# An antibody Fv at the active-site tryptophan of thioredoxin

A tryptophan sits just ahead of the Cys-Gly-Pro-Cys motif of thioredoxin, offering a broad ring for packing and an NH for hydrogen bonding. The target here was a gammaproteobacterial thioredoxin, and the binder an antibody Fv. All structures and outcomes were computed, not measured.

Target: MTHVTRSDIPVLVDFWAPWCGPCQTMAPAFVQAASMLEPRVRLAKVNTEDEQQLAAQFGIRSIPTLVLFKNGREVARQSGAMGASEIVRWALSRA

Starting design: VH: EVQLVESGGGLVQPGGSLRLSCAASGFTVSDYLMNWVRQAPGKGLEWVANILRRGSLAYYVDSVRGRFTISRDNAKNSLYLQMNSLRAEDTAVYYCARNLYSDGRDSGNTFAYWGQGTLVTVSS VL: DIQMTQSPSTLSASVGDRVTITCRASQSIYDYLAWYQQKPRKAPKLLIYKASTLQSGVPSRFSGSGSGTEFTLTISSLQPDDFATYYCQQSYIIPYTFGGGTKVEIK

Predicted complex (target, then binder):
Amino acid sequence: MTHVTRSDIPVLVDFWAPWCGPCQTMAPAFVQAASMLEPRVRLAKVNTEDEQQLAAQFGIRSIPTLVLFKNGREVARQSGAMGASEIVRWALSRA
Amino acid sequence: EVQLVESGGGLVQPGGSLRLSCAASGFTVSDYLMNWVRQAPGKGLEWVANILRRGSLAYYVDSVRGRFTISRDNAKNSLYLQMNSLRAEDTAVYYCARNLYSDGRDSGNTFAYWGQGTLVTVSS
Amino acid sequence: DIQMTQSPSTLSASVGDRVTITCRASQSIYDYLAWYQQKPRKAPKLLIYKASTLQSGVPSRFSGSGSGTEFTLTISSLQPDDFATYYCQQSYIIPYTFGGGTKVEIK
Repeated sequence: MTHVTRSDIPVLVDFWAPWCGPCQTMAPAFVQAASMLEPRVRLAKVNTEDEQQLAAQFGIRSIPTLVLFKNGREVARQSGAMGASEIVRWALSRA
Repeated sequence: EVQLVESGGGLVQPGGSLRLSCAASGFTVSDYLMNWVRQAPGKGLEWVANILRRGSLAYYVDSVRGRFTISRDNAKNSLYLQMNSLRAEDTAVYYCARNLYSDGRDSGNTFAYWGQGTLVTVSS
Repeated sequence: DIQMTQSPSTLSASVGDRVTITCRASQSIYDYLAWYQQKPRKAPKLLIYKASTLQSGVPSRFSGSGSGTEFTLTISSLQPDDFATYYCQQSYIIPYTFGGGTKVEIK
């Protein structure tokens, strides 16, 4: 959370949980997207089971949910699993 | 030895309420995702609800959302299902079930341990 | 919601027969599939999880295969204890859903 609010580049956050099948199957795509987006966009993950209050604070109602932050502020979000190229296109179109 | 024992089933009129209990032994109930699964007489299985470990966050099948509440009492090592506004289609044997793995990782949202079931009949 | 379609709904077989039951998911569930056995008036018993992994204590004549949308449960040589109803279940996404069941009856 700290690096989201203090980042001088956009941060893309994956809200997920271990019990979530789509979260688990998206994980490789998220890693691949990181290799394509960094250093222009920083990618991070939040385990909502461990960070339940944080997930509630951001109004996370379903997982996986990707949230893009710029200058510490949410600028976009997308619920549901995406492939690596979809993640990259989505993130860059809003960065 | 892991054991789950349901109780609280019975005959109730439409619109009525029942509270089901599931007493757990051989493991700590708060360490696992816990579930209710039901089976209407002569029919197949339907997952109803779960409650996440380390909290009270719960998920429900659409047909019961807003009417049923799953909960856990850690001191009694027990799981509960409060059923309100009961309908004829809620008639079923209700099973308490524990996930295979504590956190549901890696296809672990499968039900390795089941109770014997308790019958709920909703009829005029 | 993911629909799970099981076939056949009923089959008749003799002791010693090779039995195959199929299960189809309405969308990919990868290998997030389980198989259960249920006898009358009893709770289901987990046989297979992660599509092909045998649960502890389950006889080796049971096996599972498949991924994506198509899955099979095979009993290599049917035994008297195996006459029961079998259910598949997707464990991928809430709500977790079951197939309609396959009743295996004595011929």

Numbering runs sequentially along each chain. Binder residues are marked heavy or light; unmarked residues, such as that tryptophan, W19, are the target's. Each variant was built on the incumbent, the best design so far.

## The W19–T25 stretch and the acidic loop

The first variant combined heavy Y59R, heavy R105G and light Y92R. Heavy Y59 had packed on W19, and heavy R105 had grazed P18 and Q24. Light Y92 had lain against G21, P22 and T25, hydrogen bonding to T25 and, backbone to backbone, to G21. The variant was predicted to grip far more loosely than the incumbent. No reliable pose emerged, but arginine plausibly replaced the rings poorly on these uncharged surfaces.

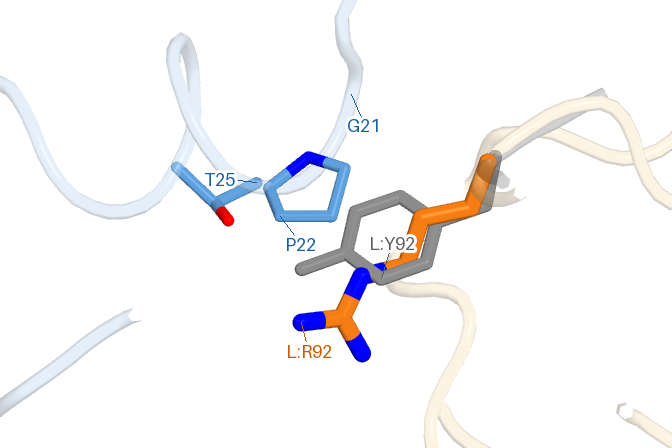
Light Y92R overlaid on the earlier pose near G21, P22 and T25, with the old side chain gray, the new orange and target residues blue. Throughout, dashed lines are the polar contacts of just the one model drawn; the description keeps to bonds found in a majority of the models.

Next came heavy Y59F, heavy D103R and light Y32R. Heavy Y59 had touched W19, heavy D103 had packed on P18 and bonded to the W19 backbone, and light Y32 had rested on G21. These substitutions left the modelled binder about as sticky as before. Heavy F59 reached W19, R61, S62 and I63, while neither arginine found a steady partner, so gains and losses may have cancelled.

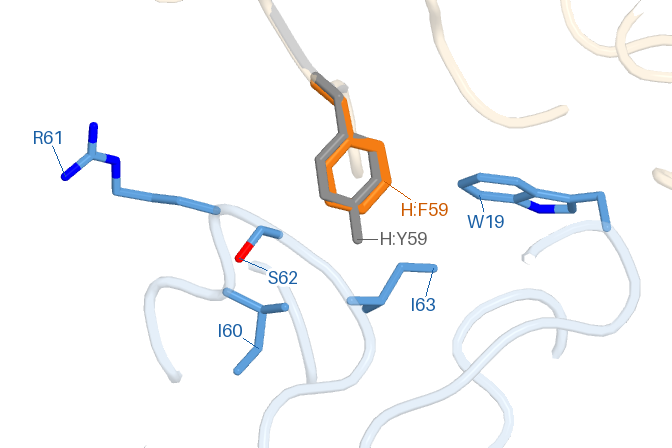
Heavy Y59F near W19 and I60–I63, with the old binder overlaid on the new pose.

Heavy R53G and light Y32S removed a salt bridge to E49 and the ring on G21. Judged against the incumbent, they conferred diminished predicted binding. The pose was uncertain, though such small residues probably could replace neither contact.

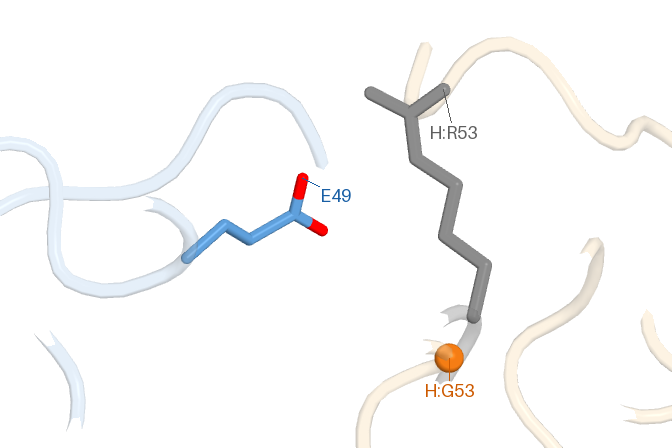
Heavy R53G beside E49.

Heavy G104E and heavy R105L altered residues that brushed P18, while light Y92W enlarged the ring over G21, P22 and T25. The computed grip loosened. Without a dependable pose, the cause remained unclear.

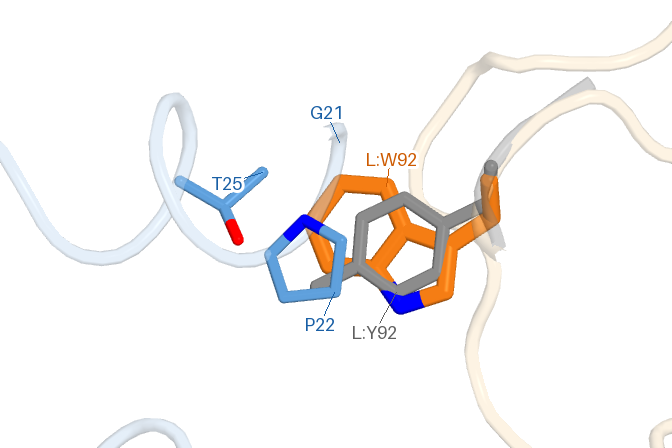
Light Y92W overlaid on the earlier pose near G21, P22 and T25.

Heavy R54N replaced a salt-bridge partner of D50, and heavy R105L the arginine skimming P18 and Q24. The pair rendered the binder far less sticky in the prediction. No pose could be trusted, but losing positive charge near the acidic E49 and D50 may have mattered.

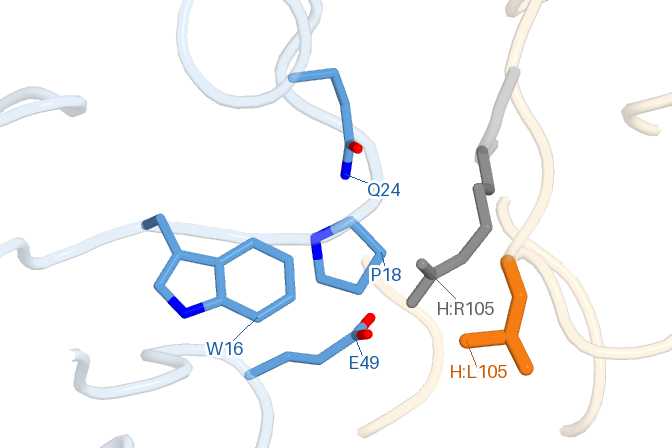
Heavy R105L overlaid on the earlier pose near W16, P18, Q24 and E49.

Heavy R54K kept the charge that had faced D50, and came with heavy R105Y near P18 and light Y92R at the G21–T25 patch. Together they conferred greatly diminished predicted binding. The pose was again unresolved; retaining that charge was evidently insufficient in this combination.

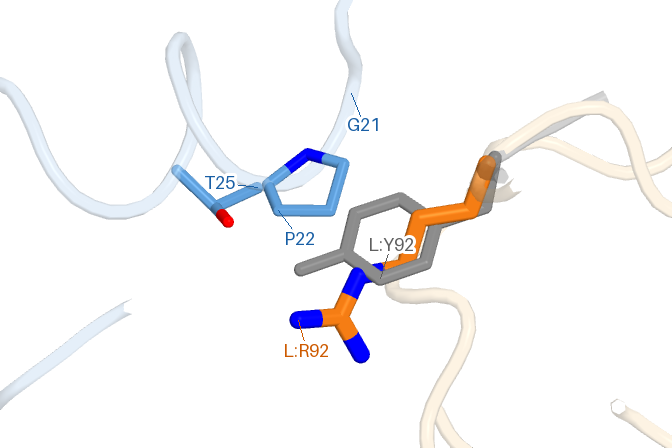
Light Y92R overlaid on the earlier pose beside G21, P22 and T25.

Heavy R105G and light Y92V shortened the side chains near P18 and P22, and light I94T made a neighbor of W19 more polar. The expected grip was much looser. Reduced nonpolar packing was a possible reason, with no credible pose to confirm it.

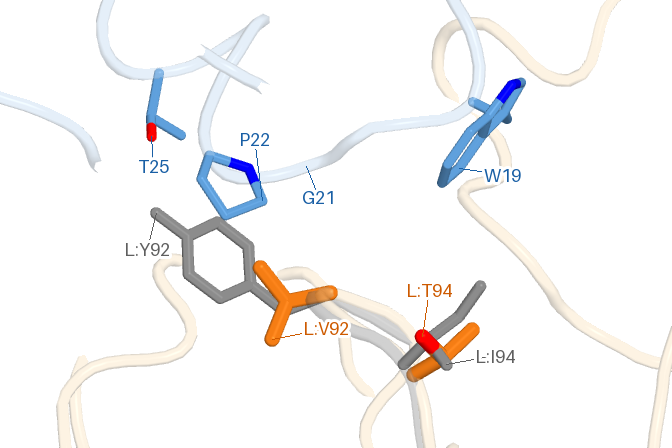
Light Y92V and light I94T overlaid on the earlier pose near W19, G21, P22 and T25.

## CDR-H2 and the surroundings of W19

Heavy L52Y and heavy Y59F changed two residues that packed on W19. They made the modelled binder stickier, and this variant became the incumbent. Heavy Y52 kept W19, added T48, E49 and Q52, and hydrogen bonded to T48, while heavy F59 spread across W19 and I60–I63. Heavy R54 and heavy S56 also packed on Q52, although heavy D103 lost its backbone bond. Since heavy Y59F had appeared in a neutral variant, the new tyrosine was a likely contributor, but it was not isolated.

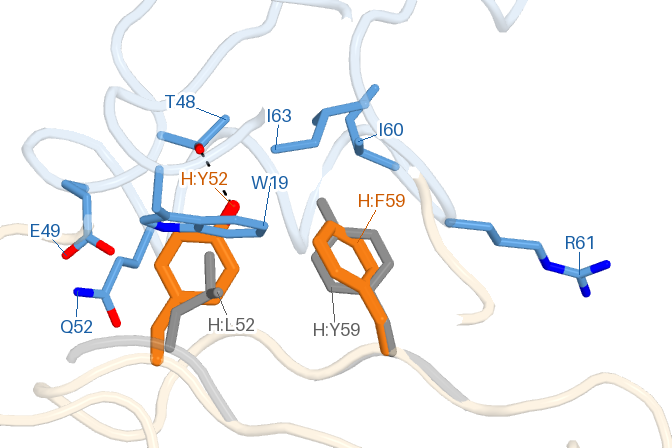
Heavy L52Y and heavy Y59F near W19, T48, E49, Q52, I60, R61 and I63, with the old binder overlaid on the new pose.

Heavy N109L, light Y32R and light S91A followed. Heavy N109 had packed on W19 and bonded to its backbone, light Y32 had covered G21, and light S91 had lacked a steady contact. The set conferred essentially no change in predicted binding. The leucine still packed on W19, the arginine only grazed G21, and the alanine had no steady partner, suggesting that the lost interactions were dispensable or offset.

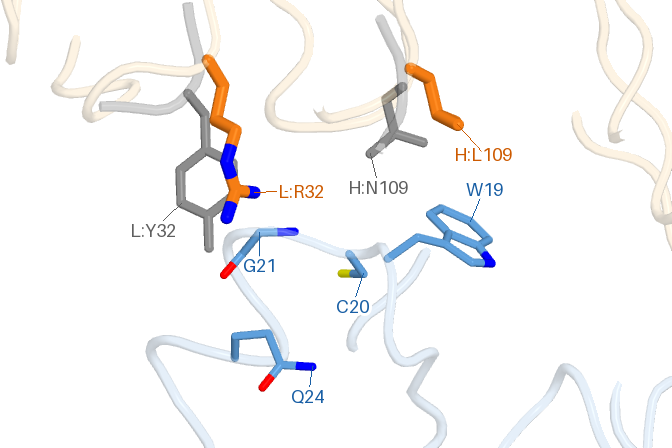
Light Y32R and heavy N109L near W19, C20, G21 and Q24.

Heavy L57Q and light Y30H replaced a leucine lying on A55 and A56 and a tyrosine on T25. The binder was predicted to hold on more loosely. The histidine kept T25, but the glutamine only skimmed Q52 and A56, and neighboring packing on Q52 and Q53 disappeared. The alanine methyl groups probably suited a nonpolar partner better.

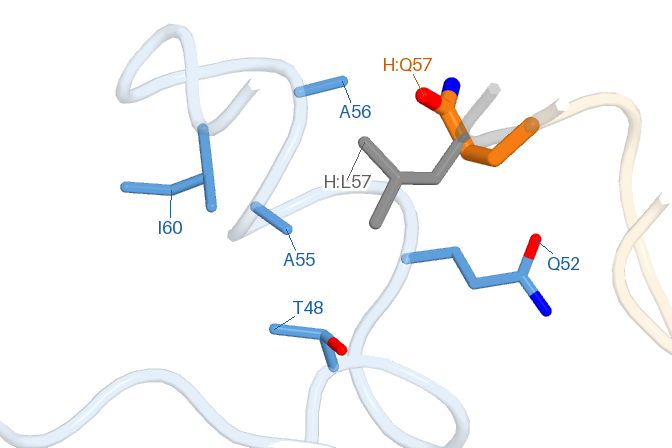
Heavy L57Q near T48, Q52, A55, A56 and I60.

Heavy Y52D and heavy F59Y altered the rings spanning W19 to Q52 and W19 to I63. The computed complex was less sticky. The pose shifted: the aspartate made only glancing contacts, and heavy Y59 packed on just W19 and R61, although heavy R54 regained its bridge to D50. A short acid near E49 was probably a poor substitute for a ring.

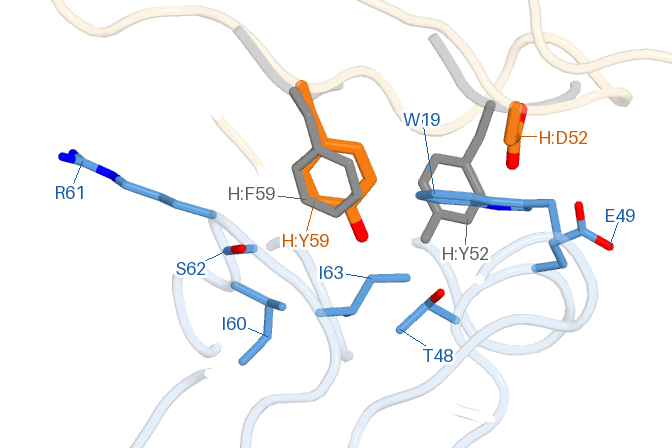
Heavy F59Y and heavy Y52D near W19, T48, E49 and I60–I63.

Heavy L33Y and heavy N109L both replaced residues packed on W19, the asparagine also having bonded to its backbone. They conferred improved predicted binding and were carried forward. Heavy Y33 hydrogen bonded to W19 and packed on both W19 and E49, while heavy L109 stayed against W19. Backbone bonding to Q52 moved from heavy R54 to heavy R53 and heavy L57. The tyrosine's reach and hydroxyl offered the likelier explanation, since heavy N109L had earlier been part of a neutral set.

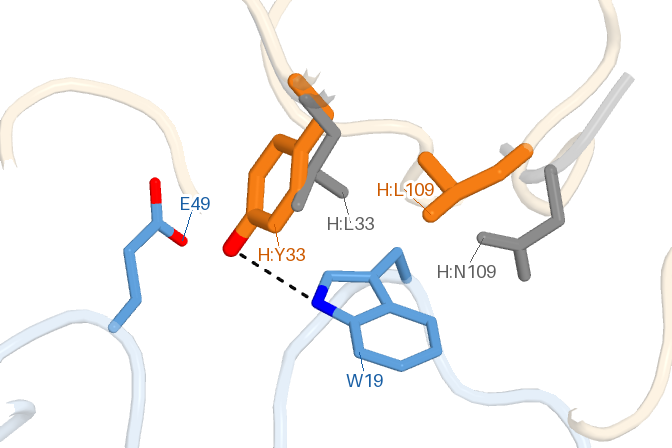
Heavy L33Y and heavy N109L beside W19 and E49.

Heavy Y52F deleted the hydroxyl from the residue bonded to T48, and light I94R put a charge where isoleucine had met W19. The predicted grip became far looser. No reliable pose was found, and either the lost hydrogen bond or the charge in a nonpolar spot could have been responsible.

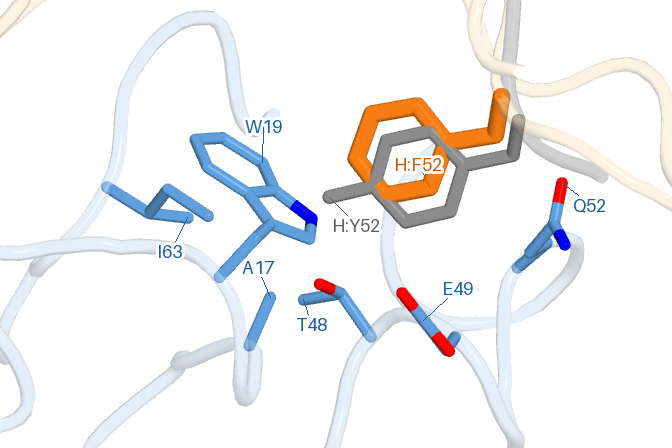
Heavy Y52F near A17, W19, T48, E49, Q52 and I63.

## CDR-H3 and CDR-H1

Heavy D103R and heavy R105G changed residues that by then only brushed W19 and, for the arginine, P18 and Q24. The modelled binder became less sticky. The new residues also made only faint contacts, and heavy R53 lost its backbone bond to Q52. These small differences did not clearly explain the result.

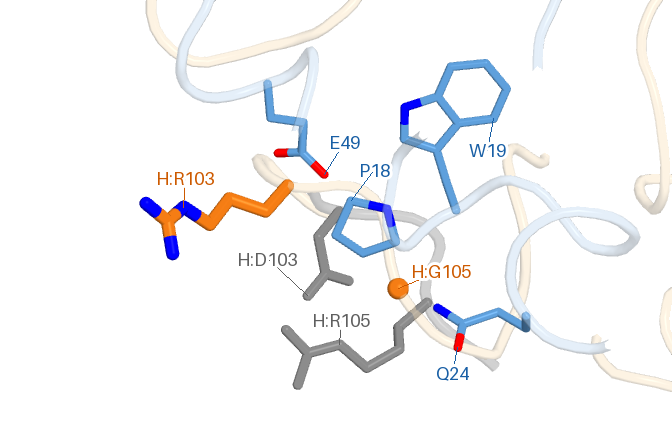
Heavy D103R and heavy R105G near P18, W19, Q24 and E49.

Heavy Y33I and heavy Y52L exchanged the tyrosines bonded to W19 and T48 for aliphatic residues. This conferred sharply diminished predicted binding. Both still packed on W19, and the leucine on Q52, but their hydrogen bonds and packing on T48 and E49 were gone. Nonpolar contact alone apparently did not suffice here.

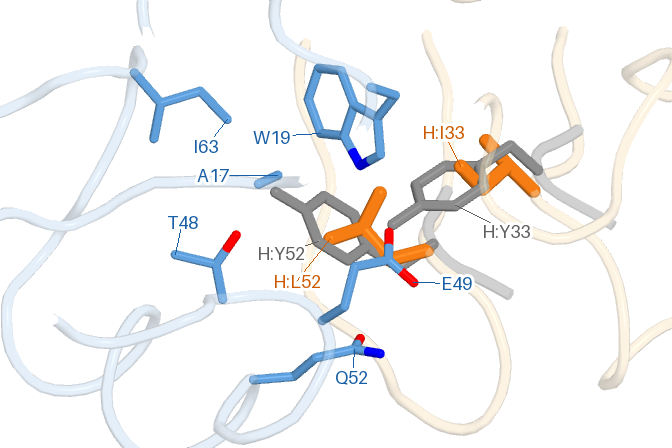
Heavy Y52L and heavy Y33I near A17, W19, T48, E49, Q52 and I63.

## The light-chain loops

Heavy D106K, light Y32R and light I93S replaced an aspartate with no steady contact, the ring on G21 and an isoleucine on P22. The variant was predicted to grip more tightly and became the incumbent. Light R32 now hydrogen bonded to the W19 backbone, light S93 still met P22, and heavy K106 had no steady partner. The new bond may have helped, perhaps because heavy N109 no longer bonded to that backbone. However, light Y32R had appeared in two neutral variants, so it could not take sole credit.

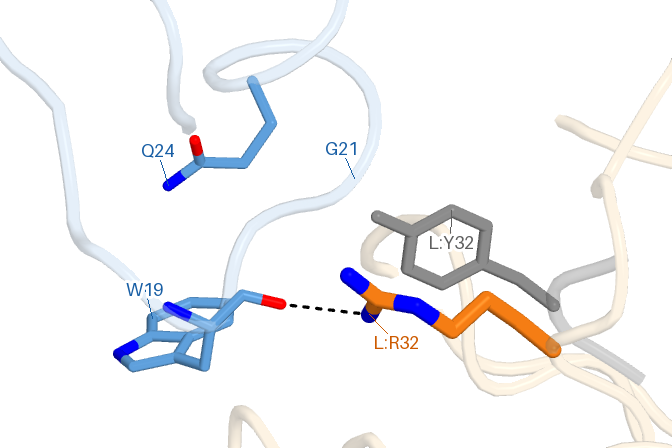
Light Y32R near W19, G21 and Q24.

Light I94L and light Y96F changed one residue that packed on W19 and another that grazed it. Predicted stickiness stayed about the same, and the incumbent was retained. Both new side chains packed on W19, suggesting some tolerance for similar nonpolar groups.

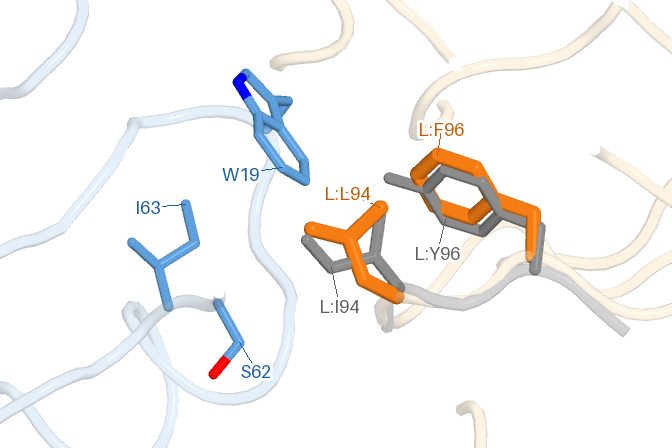
Light I94L and light Y96F near W19, S62 and I63.

Heavy R54G, light R32S and light Y92V shortened residues that had, respectively, brushed Q52, bonded to the W19 backbone and covered the G21–T25 patch. They conferred much weaker predicted binding. The glycine still brushed Q52, the serine lost steady contact, and the valine packed on G21 and P22 without the tyrosine's hydrogen bonds. Light Y30 gained a bond to T25, but light S93 left P22. A loosened light-chain edge was the probable cause.

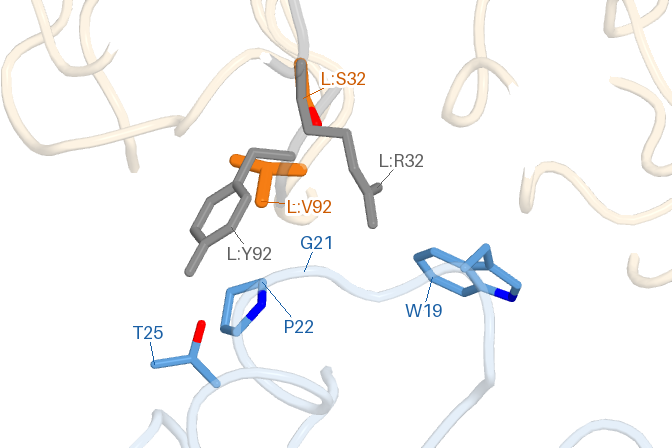
Light Y92V and light R32S near W19, G21, P22 and T25.

## The whole interface

The best design carried heavy L33Y, L52Y, Y59F, D106K and N109L, with light Y32R and I93S. Its predicted binding was far better than the starting design's, and its interface was modelled confidently.

Final design: VH: EVQLVESGGGLVQPGGSLRLSCAASGFTVSDYYMNWVRQAPGKGLEWVANIYRRGSLAFYVDSVRGRFTISRDNAKNSLYLQMNSLRAEDTAVYYCARNLYSDGRKSGLTFAYWGQGTLVTVSS VL: DIQMTQSPSTLSASVGDRVTITCRASQSIYDRLAWYQQKPRKAPKLLIYKASTLQSGVPSRFSGSGSGTEFTLTISSLQPDDFATYYCQQSYSIPYTFGGGTKVEIK

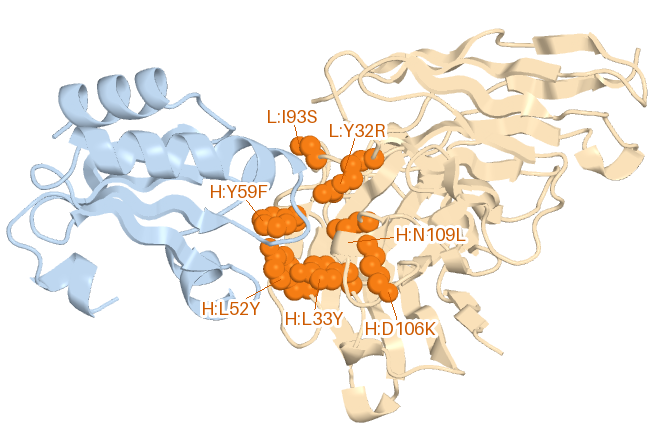
The final complex, with the target pale blue, the binder pale orange and side chains that differ from the start as orange spheres.

The predictions favored surrounding W19 with aromatic and aliphatic side chains that also reached its neighbors. That meant tyrosines at heavy 33 and heavy 52, hydrogen bonding to W19, E49 and T48, and phenylalanine at heavy 59 along I60–I63. Leucine at heavy 109 and isoleucine or leucine at light 94 completed the enclosure.

Around it, they favored heavy R53 paired with E49, nonpolar heavy L57 on A55 and A56, light R32 at the W19 backbone, and light Y92 across G21, P22 and T25. Every variant that replaced light Y92, heavy R54 or heavy R105 fared worse, always alongside other substitutions. With that caveat, the predictions argued against changing those residues, stripping the rings or hydroxyls from heavy Y33 and heavy Y52, or placing charges where nonpolar groups packed on W19.